# Reading a Nanobody Interface on a Tautomerase-Like Protein

The target is a tautomerase cis-CaaD-like domain-containing protein from Sordariomycetes. The site studied here poses an awkward chemical problem. One side is a helix offering small threonines (T93, T97), a proline (P94) and positively charged lysines (K98, K99). Beside it lie a flexible-looking stretch, G100 and M101, and a strand with G102 and W103. Across from these sits a loop with H58, P59 and K60. A binder must find grip on short side chains, make use of a few greasy or aromatic ones, and cope with a good deal of positive charge.

Target sequence: MPLWTFGHSAGAFTAEEKKDLAQAITKLYADSGLPAFYVNVQFVPLAEDDLWYGGHPHPKFTMINIYHVARNVGTFPEEQQQAFLEKVDNVLTPRMTKKGMGWEYFIIEGPRQLWKIDGLVPPPTGSEMEKLWFKHNKPVISPESKL

The binder is a nanobody, numbered here sequentially along its chain rather than by an antibody scheme.

Starting nanobody: QVQLVESGGGPVEAGGSLRLSCAASGRTFSILLMAWFRQAPGKEREFLSVLRWSTGYASIADSVKGRFTMSRDPAKITVYLQMNGLKPEDTAVYYCAAQTEYSSYDVDDPKAWGDWGQGTQVTVSS

Predicted structure:
């Protein structure tokens, strides 16, 4: 987990644009050492009367909810928080500008201890087990940790 | 309302370069996007580029990517189209457009744009 949910006007993104966004978002986190499979991206199309902005239907807008559990940026020094927002902006601005899309995002961060994948508690940040999950891009159970 | 005035057009030899300017005035605080289009004789307006005013980021149409770039000067409230490697096929009237409200039309559709300049002629000789 990170999870990015795009609530967008119906037909706003082609299949190829969704793939490009999902891959760019995954790379954003993987480049900092997060296992790629932690990253989830969802596209949620909204009908004409399901997307409202300022009390009016919005013709071309996407609301982006970003959820963090694995790494909480909000606990970092302000400079590192801003550097992370710049990485987010580098993914979104080119793609939204090309489409003439309006967009808004915010980041919600939760307690890491309230997180499981396939019934497993994910390894601590920076641990050797996290590096194994990164390398294999899936949950890994050491069948014989001392062996 | 936003008023747009293009400048910098004129004759240029094939292979040459030209920089167009579009100065905005009026309610410029409302600008969301700026664009360049062109219209060759007997053809419809062709989308060239779009710039997000808040960031200065520009996206260039594939047909001119690598030859044309778009930029802004926020102090002058002006956008530029830098055109390199010009060809006789680039001969057209070049238009600046502004969007002050989001549109359901795609950026490459002239209907997406509410404010237009008068155009500036670019003529590329062989």
């Amino acid at each position: 987990m990170p999870l990015w949910t795009f609530g967008h006007s119906a037909g706003a993104f082609t299949a190829e644009e969704k793939k490009d966004l999902a891959q760019a978002i995954t790379k954003l986190y993987a480049d900092s050492g997060l296992p790629a499979f932690y990253v989830n991206v969802q596209f949620v199309p909204l009908a004409e009367d399901d997307l409202w902005y300022g009390g009016h239907p919005h013709p071309k807008f996407t609301m982006i909810n970003i959820y963090h559990v694995a790494r909480n940026v909000g606990t970092f020094p302000e400079e590192q928080q801003q550097a992370f927002l710049e990485k987010v902006d580098n993914v979104l601005t080119p793609r939204m500008t090309k489409k003439g899309m309006g967009w808004e995002y915010f980041i919600i961060e939760g307690p890491r201890q309230l997180w499981k994948i396939d019934g497993l508690v994910p390894p601590p940040t920076g641990s050797e087990m996290e590096k194994l999950w990164f390398k294999h891009n899936k949950p890994v159970i050491s069948p014989e940790s001392k062996l | 309302q936003v008023q747009l005035v293009e400048s910098g057009g004129g004759p240029v030899e094939a292979g040459g370069s030209l920089r167009l300017s579009c100065a905005a005035s009026g309610r410029t605080f409302s600008i969301l996007l700026m664009a360049w289009f062109r219209q060759a004789p007997g053809k419809e307006r062709e989308f060239l580029s779009v710039l997000r005013w808040s960031t200065g980021y520009a996206s260039i149409a594939d047909s001119v990517k690598g030859r044309f770039t778009m930029s802004r000067d926020p102090a002058k409230i002006t956008v530029y189209l830098q055109m390199n490697g010009l060809k006789p096929e680039d001969t057209a009237v070049y238009y600046c457009a502004a969007q002050t409200e989001y549109s359901s039309y795609d950026v490459d559709d002239p209907k997406a744009w509410g404010d237009w300049g008068q155009g500036t002629q670019v003529t590329v000789s062989s």

Every structure and every verdict on binding below is a computed prediction based on a modeled interface, not a measurement.

In the starting model, CDR2 covered the helix: V50, R52, T55, Y57 and S59 all lay against it, and R52 also reached W103 and the backbone of M101. CDR3 covered the loop: Y102 touched H58 and G102, the backbone of Y105 hydrogen-bonded to K60, and D106 formed a salt bridge with K60. Each mutant was compared with the baseline, the best design up to that point.

## CDR2 over the helix

V50G was predicted to render the binder far less potent at binding the target. V50 had rested against the target's T97, but the model could not place G50 reliably. Glycine has no side chain to fill that space, which probably cost the contact. The starting design remained the baseline.

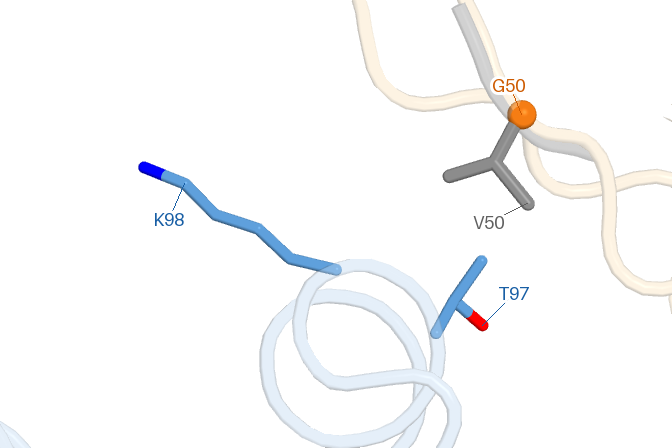
V50G in CDR2, with the old side chain in gray, the new residue in orange and the target's T97 and K98 in blue. Throughout, dashed lines are the polar contacts of just the one model drawn; the text goes by what most predictions agree on, which may be fewer bonds.

Next to the baseline, the Y57S mutant was predicted to bind the target far worse. Y57 had spread across T93, P94 and T97 on the target helix; S57 had no dependable placement. Serine is much smaller and lacks the aromatic ring, a likely reason for the loss. The baseline was unchanged.

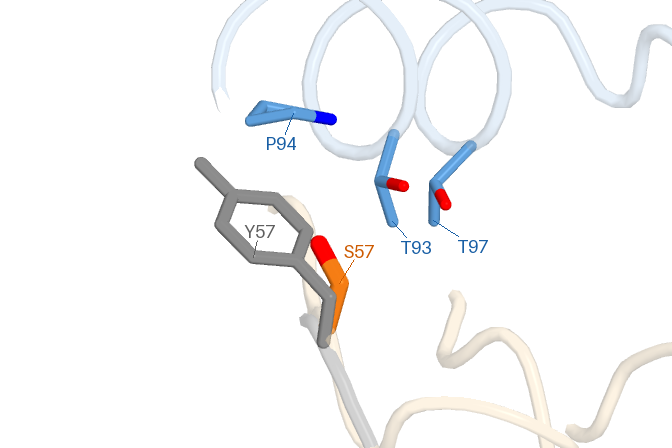
Y57S in CDR2, shown with T93, P94 and T97 of the target.

## CDR3 between H58 and G102

As a variant of the baseline, Y102S was predicted to be about as effective a binder. Y102 had touched H58 and G102. S102 instead hydrogen-bonded to H58 and to the backbone of K60, and sat against P59, while V50 lost its contact with T97. The new polar contacts may have made up for the lost ring. With no gain, Y102 was kept.

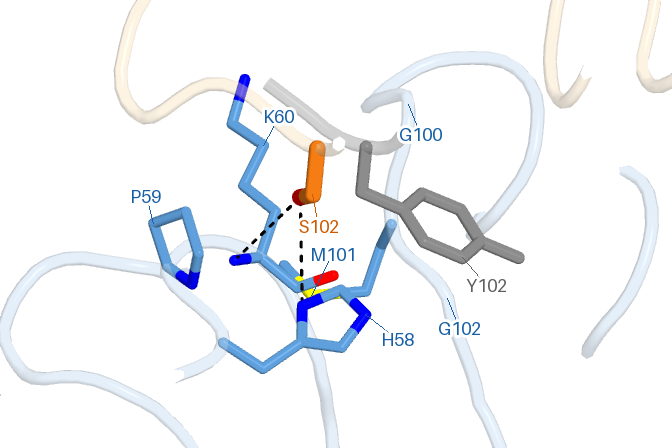
Y102S in CDR3, shown with H58, P59, K60, G100, M101 and G102 of the target.

Once Y102V was made, the interaction with the target was predicted to be undermined. The contacts of Y102 with H58 and G102 gave way to an uncertain placement for V102. Valine has neither tyrosine's ring nor serine's hydroxyl, so it may have had little to offer here. Y102 stayed in the baseline.

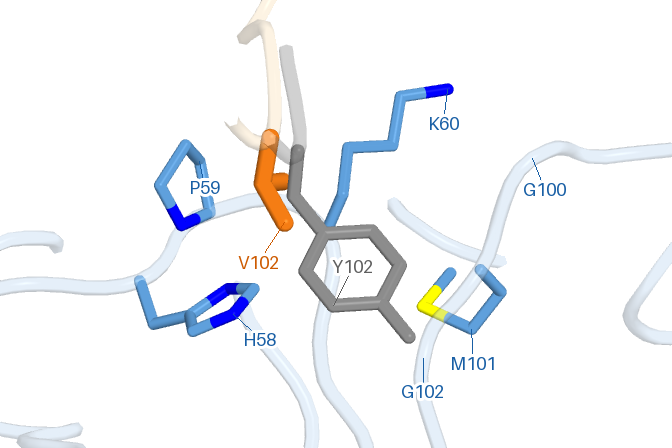
Y102V in CDR3, shown with H58, P59, K60, G100, M101 and G102 of the target.

## Position 57 on the helix

Another change was made to the binder: Y57G. The predicted outcome for binding was a large decline. All of Y57's coverage of T93, P94 and T97 was put at risk, and the model gave no trustworthy position for G57. Removing the whole side chain plausibly left this part of the helix uncovered. Y57 was retained.

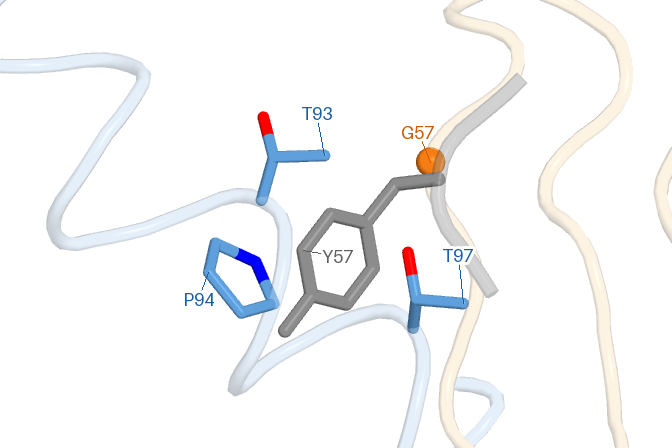
Y57G in CDR2, shown with T93, P94 and T97 of the target.

Y57T was predicted to render the binder less potent at binding the target, though the drop was smaller than with glycine or serine. T57 again lacked a confident placement against T93, P94 and T97. Threonine is bulkier than either of those two but still has no aromatic ring, which fits a loss of this kind. The baseline stood.

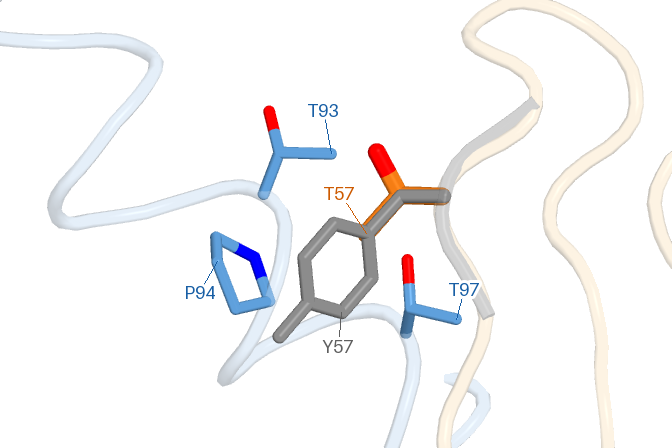
Y57T in CDR2, shown with T93, P94 and T97 of the target.

## The K60 edge

Next to the baseline, the E101K/S104Y mutant was predicted to bind the target about equally well. Neither E101 nor K101 held a steady contact with the target. S104 had only grazed P59 and K60, whereas Y104 lay against P59 and hydrogen-bonded to the target's E48. Meanwhile, the backbone hydrogen bond from Y105 to K60 disappeared. Gain and loss may have offset each other. Neither substitution was carried forward.

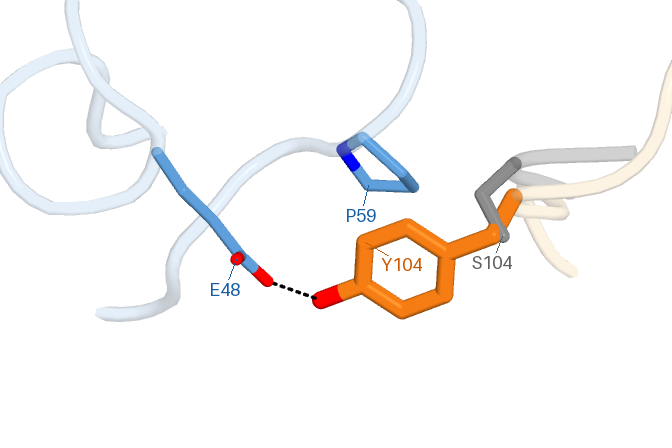
S104Y, from the E101K/S104Y mutant, shown with E48 and P59 of the target.

As a variant of the baseline, V50I/S104K was predicted to be a stronger binder of the target. I50 kept V50's contact with T97, and K104, like S104, made only marginal contact with P59 and K60. Elsewhere, Y102 gained a contact with M101. Isoleucine's slightly larger greasy surface may have helped, but the two substitutions were never separated, so the credit is shared. Both entered the new baseline.

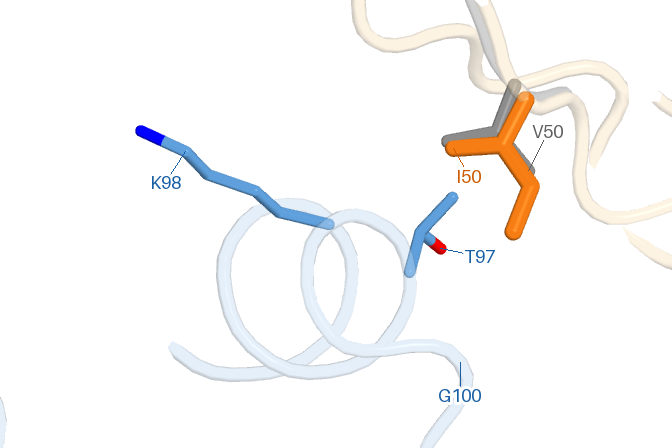
V50I, from the V50I/S104K mutant, shown with T97, K98 and G100 of the target.

## CDR2 around K98

Once S59Y was made, the interaction with the target was predicted to be strengthened. S59 and Y59 both lay against K98, but tyrosine brings a larger, aromatic surface that can rest along a lysine side chain, a plausible source of the gain. R52 also picked up a hydrogen bond to the backbone of M96. Y59 joined the baseline.

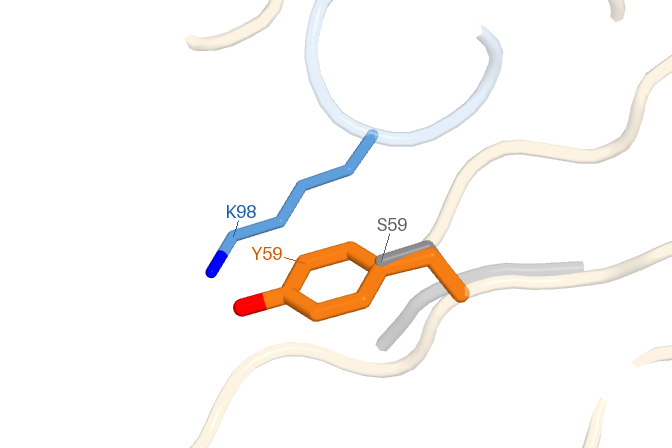
S59Y in CDR2, shown with K98 of the target.

The next change to the binder was Y57Q, and the predicted outcome for binding was a decline. This is instructive, because Q57 kept the contacts with T93, P94 and T97 and even added a hydrogen bond to T97. A contact list alone would not have foretold the result; the missing aromatic ring is the likeliest explanation. Y57 was kept.

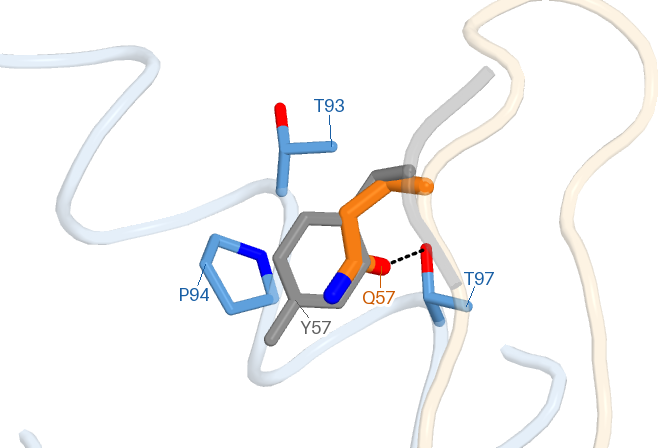
Y57Q in CDR2, shown with T93, P94 and T97 of the target.

## Both loops revisited

Y102H was predicted to render the binder far less potent at binding the target. In this baseline Y102 touched H58, G100, M101 and G102; H102 rested on the target's Y53 instead. Two hydrogen bonds vanished as well: R52's to the backbone of M96, and the one from Y105's backbone to K60. Histidine is aromatic too, so a ring alone was evidently not enough; the displaced contacts probably mattered more. Y102 remained.

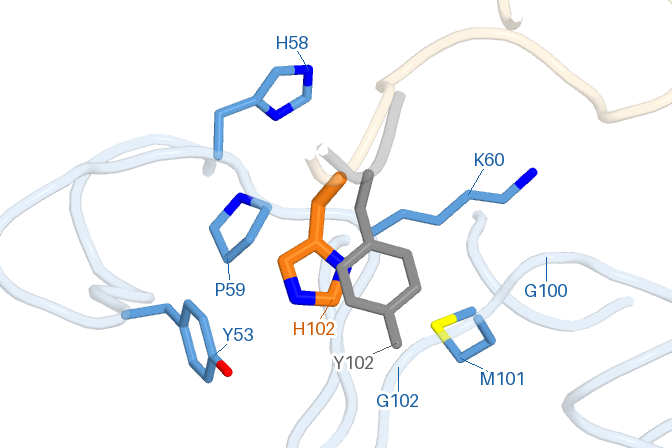
Y102H in CDR3, shown with Y53, H58, P59, K60, G100, M101 and G102 of the target.

Next to the baseline, the Y59Q mutant was predicted to bind the target worse. Q59 still lay against K98, just as Y59 had, so the contacts do not by themselves explain the drop. Glutamine is polar but not aromatic, which suggests that the ring was contributing. Y59 was retained.

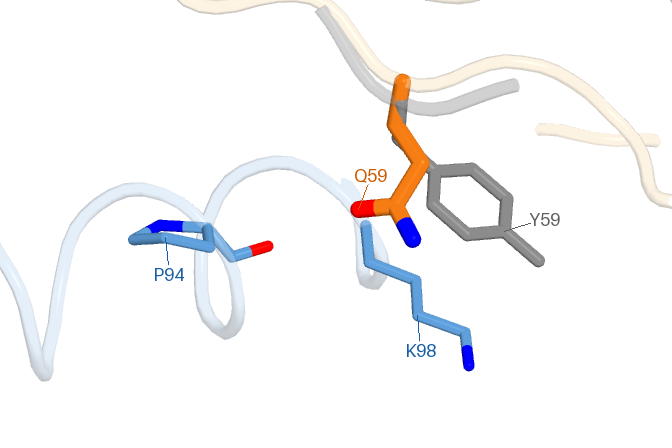
Y59Q in CDR2, shown with P94 and K98 of the target.

As a variant of the baseline, R52F/T55Q was predicted to be a much weaker binder of the target. F52 kept R52's contacts with T97 and W103 but lost its hydrogen bonds to T97 and to the backbones of M96 and M101. Q55 exchanged T55's contact with T93 for a hydrogen bond. Phenylalanine's side chain cannot hydrogen-bond, a probable part of the cost, although the pair was not split. R52 and T55 both stayed.

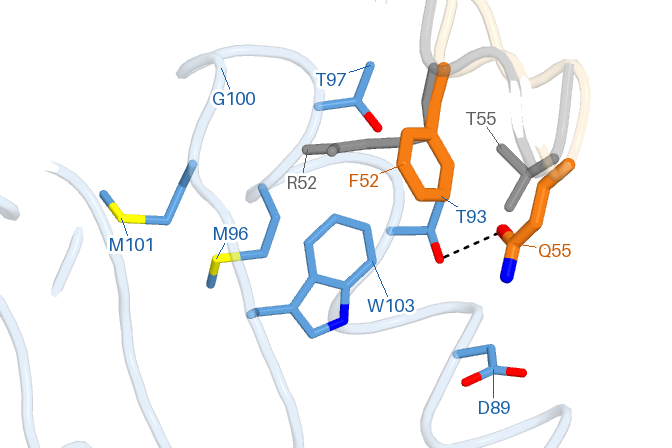
R52F/T55Q in CDR2, shown with D89, T93, M96, T97, G100, M101 and W103 of the target.

Once Y102R was made, the interaction with the target was predicted to be severely undermined. R102 left H58, G100, M101 and G102 for Y53 and F61, and the same two hydrogen bonds were lost as with histidine. Arginine's positive charge, close to K60, may have added to the penalty. Y102 was kept again.

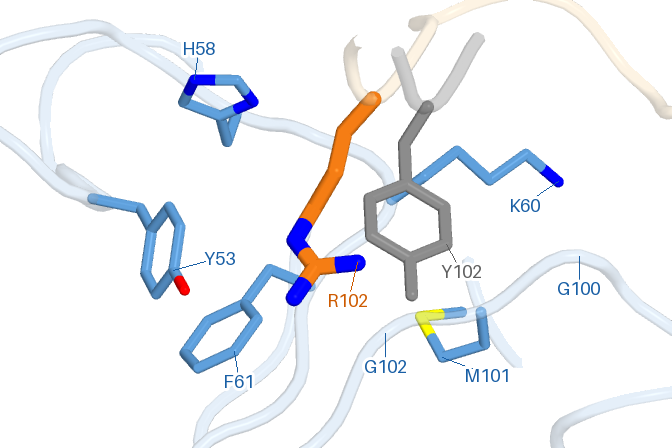
Y102R in CDR3, shown with Y53, H58, K60, F61, G100, M101 and G102 of the target.

## CDR1 beside G100

A change was made in CDR1: L33F. The predicted outcome for binding was an improvement. L33 had touched only G100, while F33 reached both G100 and T97, and the backbone of S103 gained a hydrogen bond to K60. In exchange, R52 lost its hydrogen bonds to T97 and to the backbones of M96 and M101. The broader aromatic surface may have outweighed that loss. F33 was carried forward.

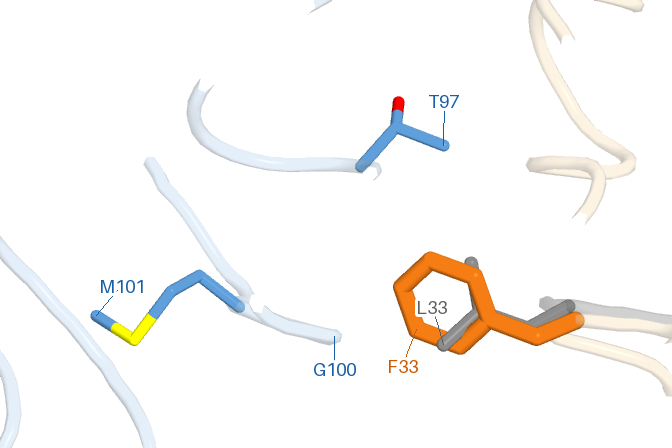
L33F in CDR1, shown with T97, G100 and M101 of the target.

Y57L was predicted to render the binder far less potent at binding the target. L57 still touched T93, P94 and T97, R52 regained its hydrogen bond to the backbone of M101, and Y102 touched G100 again, but F33 lost T97. Leucine is greasy without being aromatic, so grease alone seems a poor substitute for tyrosine here. The baseline kept Y57.

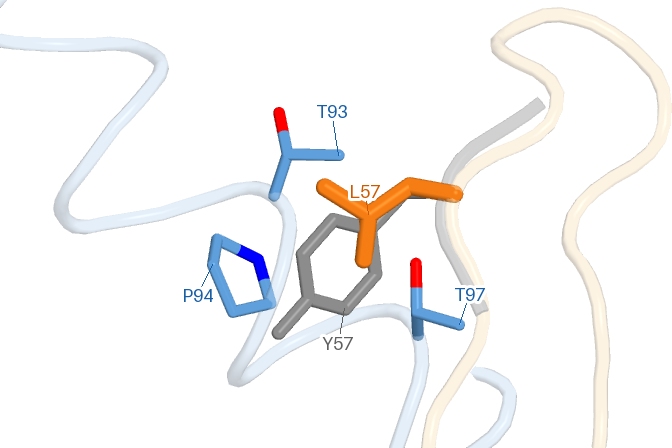
Y57L in CDR2, shown with T93, P94 and T97 of the target.

## The whole interface

The best design was therefore the L33F mutant, which carries L33F, V50I, S59Y and S104K. It was predicted to bind far better than the starting nanobody.

Final nanobody: QVQLVESGGGPVEAGGSLRLSCAASGRTFSILFMAWFRQAPGKEREFLSILRWSTGYAYIADSVKGRFTMSRDPAKITVYLQMNGLKPEDTAVYYCAAQTEYSKYDVDDPKAWGDWGQGTQVTVSS

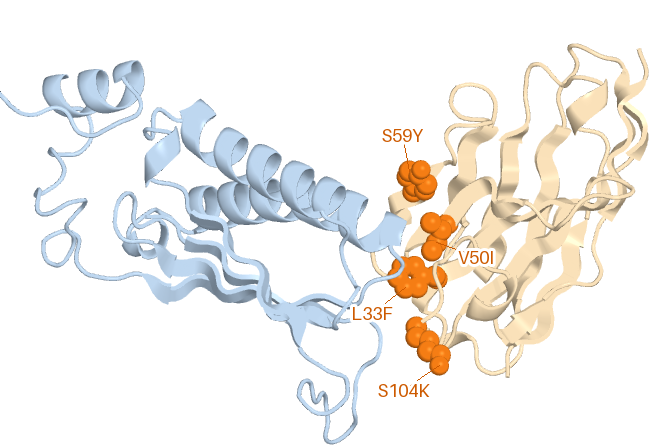
The whole final complex, with the target in pale blue, the binder in pale orange and the side chains that differ from the start as orange spheres.

## What this target wants from a binder

The predictions favor an aromatic cover over the helix. Y57 is the clearest case: glycine, serine, threonine, glutamine and leucine were all predicted to be worse, even when the contacts with T93, P94 and T97 survived. At position 59, tyrosine against K98 was favored over both serine and glutamine. At position 33, phenylalanine reaching T97 and G100 was favored over leucine.

Position 50 needs a side chain facing T97. Glycine was costly, and isoleucine looks suitable, though its benefit was never separated from that of S104K. R52 and T55 are best left alone together, since which of them mattered more is unknown. R52's hydrogen bonds are not indispensable, because the final design does without them.

Near H58, position 102 favors tyrosine. Serine was a fair match in the starting design, but valine, histidine and arginine are to be avoided. K60 is held in the final model by the backbones of S103 and Y105, so substitutions that disturb the shape of CDR3 deserve caution. The broadest lesson is that keeping a contact is not the same as keeping its value: the kind of side chain making it counts too.